The target is the uncharacterized protein Mb0031 from Mycobacterium bovis.

Target sequence: MVSGSDSRSEPSQLSDRDLVESVLRDLSEAADKWEALVTQAETVTYSVDLGDVRAVANSDGRLLELTLHPGVMTGYAHGELADRVNLAITALRDEVEAENRARYGGRLQ

Starting minibinder sequence: SPTIEATSSNATIDPDPDEGYKITFPKGAPKVTVTLDEDEDGNPLVVVTDTDDDGTYDIYIRKADAAAN

Backbone model:
Amino acid sequence: MVSGSDSRSEPSQLSDRDLVESVLRDLSEAADKWEALVTQAETVTYSVDLGDVRAVANSDGRLLELTLHPGVMTGYAHGELADRVNLAITALRDEVEAENRARYGGRLQ
Amino acid sequence: SPTIEATSSNATIDPDPDEGYKITFPKGAPKVTVTLDEDEDGNPLVVVTDTDDDGTYDIYIRKADAAAN
Repeated sequence: MVSGSDSRSEPSQLSDRDLVESVLRDLSEAADKWEALVTQAETVTYSVDLGDVRAVANSDGRLLELTLHPGVMTGYAHGELADRVNLAITALRDEVEAENRARYGGRLQ
Repeated sequence: SPTIEATSSNATIDPDPDEGYKITFPKGAPKVTVTLDEDEDGNPLVVVTDTDDDGTYDIYIRKADAAAN
């Protein structure tokens, strides 16, 4: 049984997770594991697309890209456009946190 | 037509006929503020500003119908 977490409904992932976690702890100098995780985090991106506004962030939640569809510049009132963009950014941060938890929390439990 | 400007060396704007205006932050923007504004001619304008030159970005969105002209 994986310690601290028996939320494993998919036996193969949790079983492999325990082995990988043990190996990572054995293999990792703090520097090596840190370097690998940082590199993976920097290459992983998340995106939210509201149709009119699209935003892309890295795993740290830093905004990498913001795309404004041509229609939003003429289709929204001024405050509505600003609110729409901020909504996309907020939704993106929520998605990043959820995906990070699923990716790292489920694998590290 | 909408116009997007960038005033930060860490941000670029790339017009895309299919996706519109793409603002890219190569090192990522930890803080982004979106503000409506207008240019001198009243054209729609998105301005991206690094407020403190320390990686905090402000985005100013300016629309033609917000024009002073």

Every structure and outcome here is predicted, and none comes from a binding measurement.

Problem: What does swapping P to D at position 30, in the binder's fourth strand, do?

Solution: The mutant ranks better and becomes the best design so far. Like the proline, the aspartate lies against target R62, and its negative charge plausibly suits that arginine, although no salt bridge appears. Elsewhere, target H78 gains a hydrogen bond from the backbone of binder P44 and a contact with binder V46.

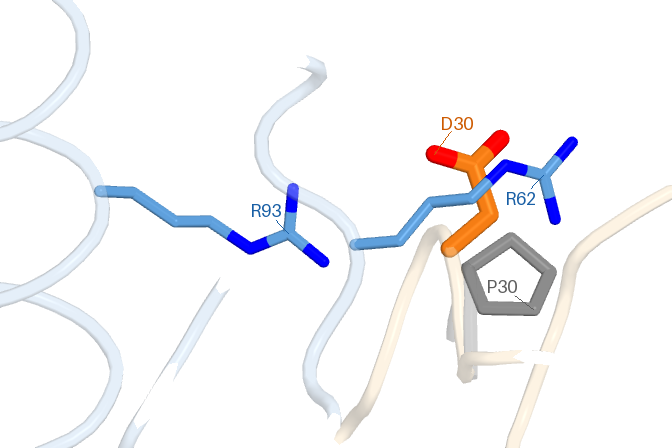
P to D at position 30, with the old side chain gray, the new one orange, and target R62 and R93 blue. Each close-up shows one of several predicted models, with close polar atoms joined by dashes; a bond that most other predictions lack is treated as absent in the text.

Problem: How does L to Y at position 36, in the same strand, fare?

Solution: It ranks about the same, so leucine stays. Either side chain rests on target H78, suggesting that the larger aromatic ring adds little. A new hydrogen bond from binder K63 to the backbone of target V72 brings no evident advantage.

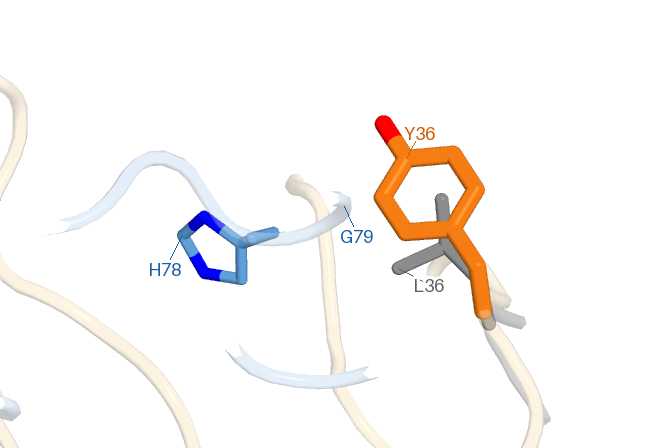
L to Y at position 36, with target H78 and G79.

Problem: What follows from S to D at position 8, in a binder loop?

Solution: This mutant ranks far worse. The serine has no consistent contact with the target, yet with aspartate the binder cannot be placed reliably. The contacts do not explain why.

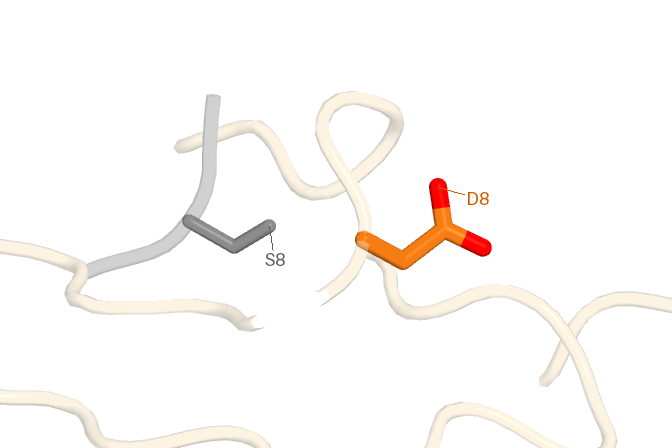
S to D at position 8, with the old binder laid onto the new pose and no target residue close enough to draw.

Problem: How does I to M at position 23, in the binder's third strand, compare?

Solution: It ranks worse. The isoleucine pairs its backbone with that of target L66 and also nestles against that leucine. With methionine, the binding arrangement becomes uncertain. A beta-branched side chain may support this strand pairing better than a flexible one.

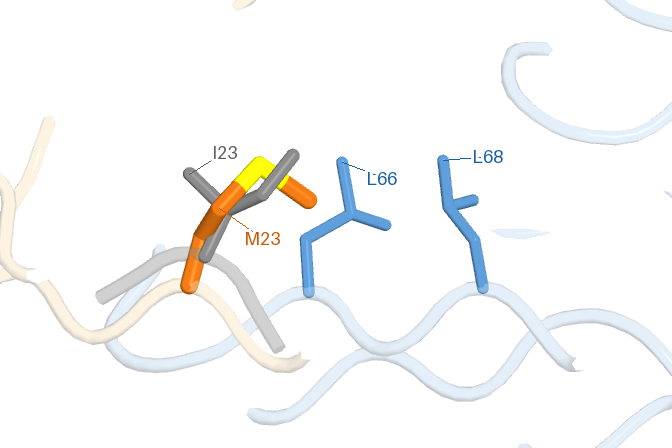
I to M at position 23, with target L66 and L68.

Problem: What happens on combining P to I at position 2, K to E at position 31, D to R at position 37 and K to V at position 63?

Solution: The combination ranks far worse, and no dependable pose emerges. Beforehand, binder loop residues P2 and K63 both touch target M73, while K63 also meets target H78 and hydrogen-bonds to the backbone of target Y76. In the binder's fourth strand, K31 grazes target R93 and D37 has no lasting contact. The swaps alter loop residues and reverse charges together, so none can be blamed alone.

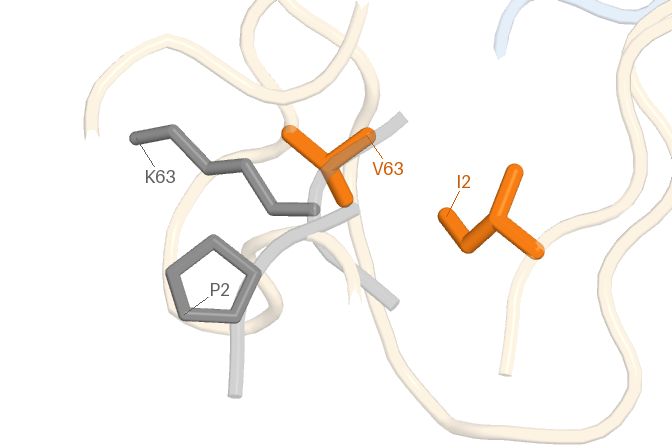
K to V at position 63 and P to I at position 2, with the old binder overlaid on the new pose and no target residue near enough to show.

Problem: Where does K to N at position 22, in the binder's third strand, leave the design?

Solution: It ranks far worse. The lysine lies against target E65, whereas the asparagine mutant has no clear placement. A long, positive side chain probably suits that glutamate better than a short, neutral one, and asparagine is also a poor strand former.

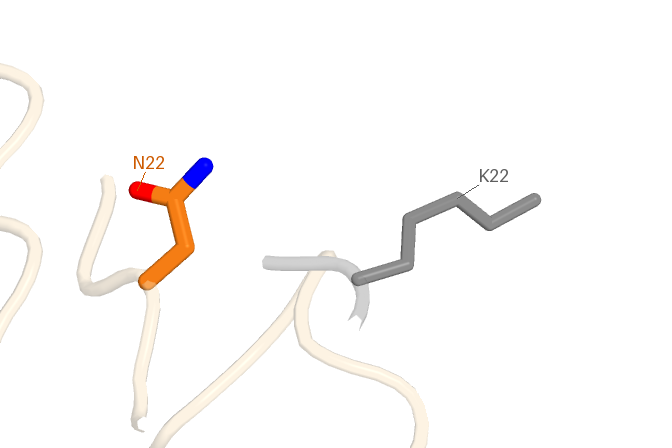
K to N at position 22, with the old binder superimposed on the new pose and no target residue in range.

Problem: What is the effect of G to Q at position 20, in the same strand?

Solution: The result ranks far worse. Glycine only brushes target L68, H69 and P70, and with glutamine the complex is no longer modelled with confidence. There may be little room for a side chain here, or the backbone may need glycine's flexibility.

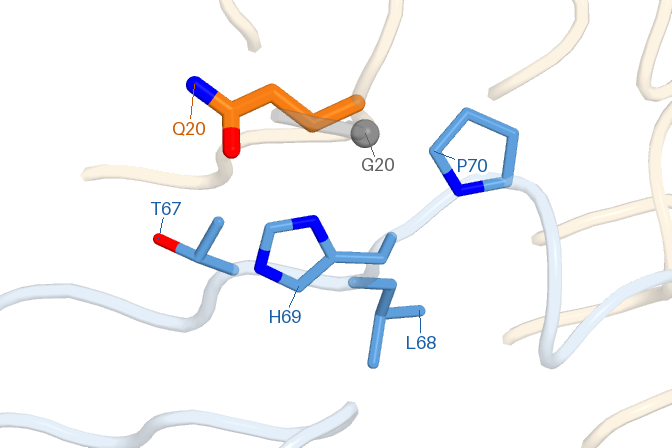
G to Q at position 20, with target T67, L68, H69 and P70.

Problem: What comes of D to I at position 50, in the binder's fifth strand?

Solution: The mutant ranks far better, and the swap is carried forward alongside D30. Neither residue keeps a contact with the target, so the benefit is probably indirect. Isoleucine favors strands much more than aspartate does and may steady the fold. Binder D53 also gains a salt bridge to target R62.

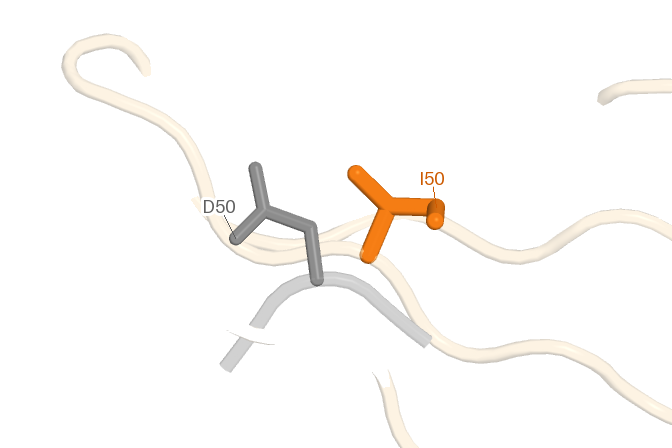
D to I at position 50, with no target residue close enough to draw.

Problem: How does the design respond to D to S at position 14, P to L at position 15, T to A at position 24 and K to V at position 63 together?

Solution: It ranks better, and all four swaps join the best design so far. Positions 14 and 15, in the binder's second strand, lack stable target contacts before and after, while position 24 still skims target L64 and E65. Binder K63 lies along target Y76, A77 and H78 and hydrogen-bonds to the Y76 backbone. Valine instead sits against target M73 and H78, bonding to H78 through its own backbone.

Elsewhere, the backbones of binder E19 and V34 gain hydrogen bonds to target H69 and N86 respectively, and binder I61 reaches target L81. Binder K22 stops packing against target E65, though the two share a salt bridge. Valine may suit the nonpolar M73, but no swap is isolated, and the same valine appears in the earlier combination that ranks far worse.

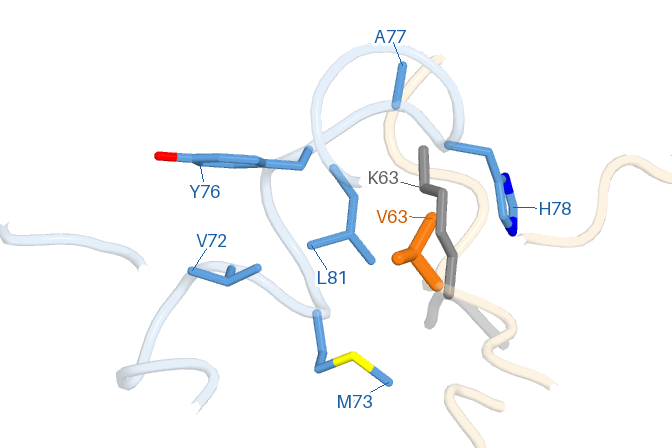
K to V at position 63, with target V72, M73, Y76, A77, H78 and L81.

Problem: What does I to M at position 4, in the binder's first strand, do?

Solution: The ranking is essentially unchanged, and isoleucine stays. The side chain trades target M73 for target L68, and binder A67 settles against target T74, G75 and Y76. Meanwhile, binder E19, K22 and I61 lose their respective links to target H69, E65 and L68. These gains and losses may cancel.

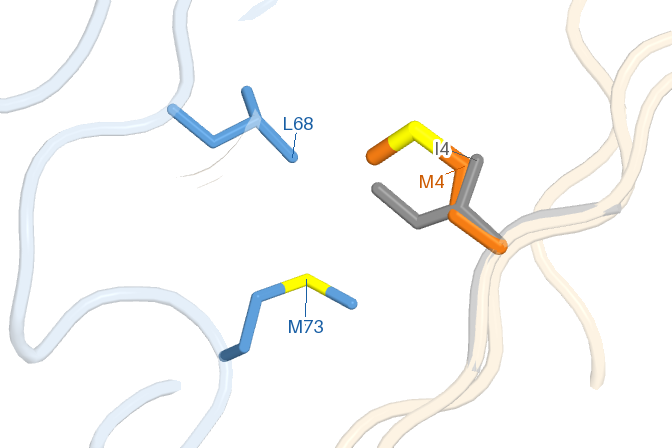
I to M at position 4, with target L68 and M73.

Problem: How do P to I at position 2, E to K at position 5, N to D at position 10 and K to E at position 31 fare as a set?

Solution: The set ranks worse. Isoleucine keeps the proline's contact with target M73, positions 5 and 10 still have no regular target partner, and binder E31 only just reaches target R93. The backbones of binder A29 and D30 gain hydrogen bonds to R93, but binder I4 and Y21 leave target M73, and binder E19 loses its bond to target H69. Those losses may outweigh the gains, though the responsible swap is unknown.

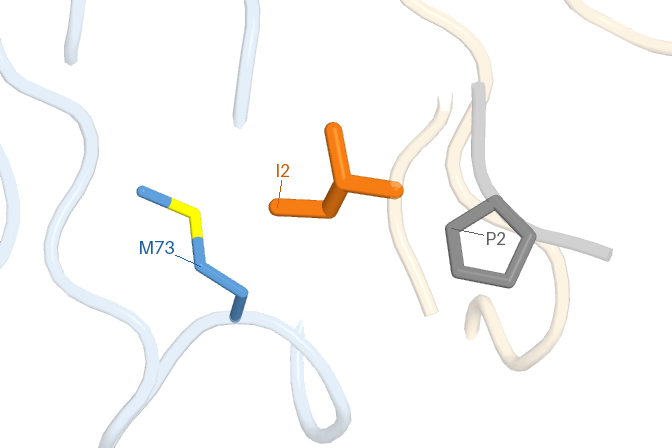
P to I at position 2, with target M73.

Problem: What results from L to K at position 36, P to Q at position 44, V to L at position 46 and A to S at position 66?

Solution: This mutant ranks far worse. Position 36 shifts from target H78 and G79 to G79 and A82. Glutamine adds hydrogen bonds to target H78, leucine adds a backbone bond to H78 and reaches target L81, and position 66 loses its faint touch on target T74. Farther away, binder I23 stops packing against target L66, and both the K22 salt bridge and the E19 hydrogen bond disappear. The larger side chains may engage the target helix at the expense of the binder's third strand.

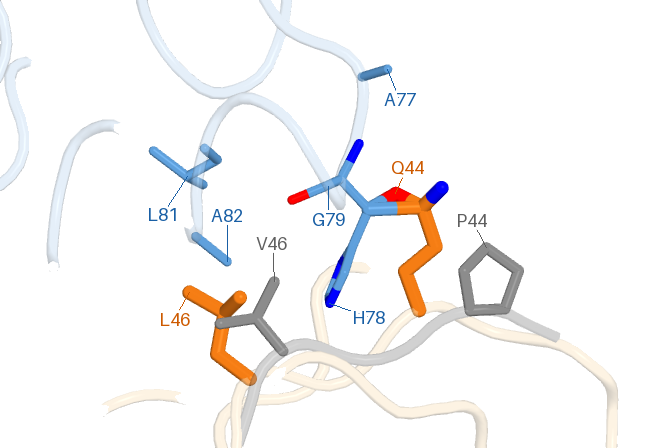
V to L at position 46 and P to Q at position 44, with target A77, H78, G79, L81 and A82.

Problem: How does L to T at position 45, in the binder's fifth strand, compare?

Solution: Threonine ranks worse. Both residues make only glancing contact with target H78, so the effect seems indirect. Binder P26, V46 and D65 pick up contacts with target L37, L81 and T74 respectively. These may not make up for losing the bonds from binder E19 to target H69 and from binder K22 to target E65.

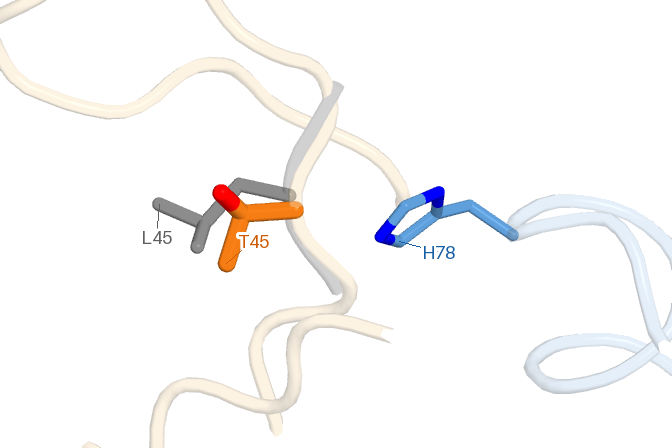
L to T at position 45, with target H78 and the old binder laid onto the new pose.

Problem: What happens with R to N at position 62, in the binder's sixth strand?

Solution: It ranks slightly worse, so arginine stays. The arginine lightly touches target M73 and H78, whereas asparagine hydrogen-bonds to H78. Neighboring binder I61 loses contact with target L68, which may offset the new bond.

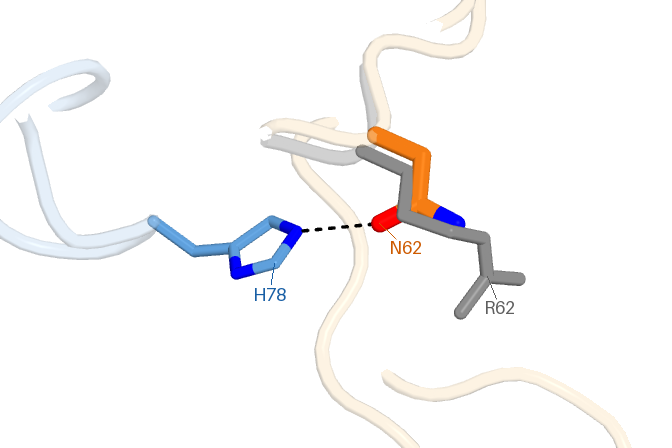
R to N at binder position 62, with target H78.

The best design overall carries S14, L15, A24, D30, I50 and V63. It ranks far better than the start, and its interface is predicted with confidence.

Final sequence: SPTIEATSSNATISLDPDEGYKIAFPKGADKVTVTLDEDEDGNPLVVVTITDDDGTYDIYIRVADAAAN

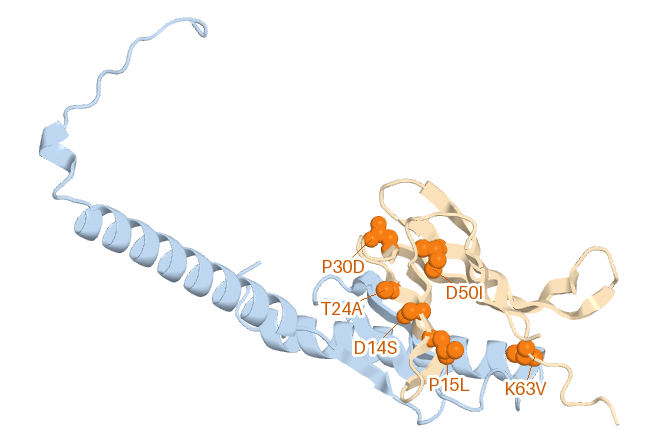
The whole final complex, with the target pale blue, the binder pale orange and the side chains that differ from the start as orange spheres.

The predictions favor a binder that pairs backbones with the target's strand: binder Y21, I23, F25 and A29 bond to target L68, L66, L64 and L63 respectively. Along this stretch, they prefer glycine to glutamine at position 20, positive lysine to asparagine at 22, and branched isoleucine to methionine at 23.

They also favor nonpolar cover for target M73, from binder P2, I4, Y21, I61 and V63, and for the target helix from H78 to I89, from binder V32, V34, L36, P44 and V46. Acidic side chains at binder positions 30 and 53 appear to suit the region around target R62, and strand-forming isoleucine is preferred at position 50, off the interface.

The swaps to avoid include aspartate at position 8 and those that disturb the binder's third strand. Extra hydrogen bonds to target H78 or R93 bring no predicted advantage in the mutants that give up contacts elsewhere along that strand or at target L68.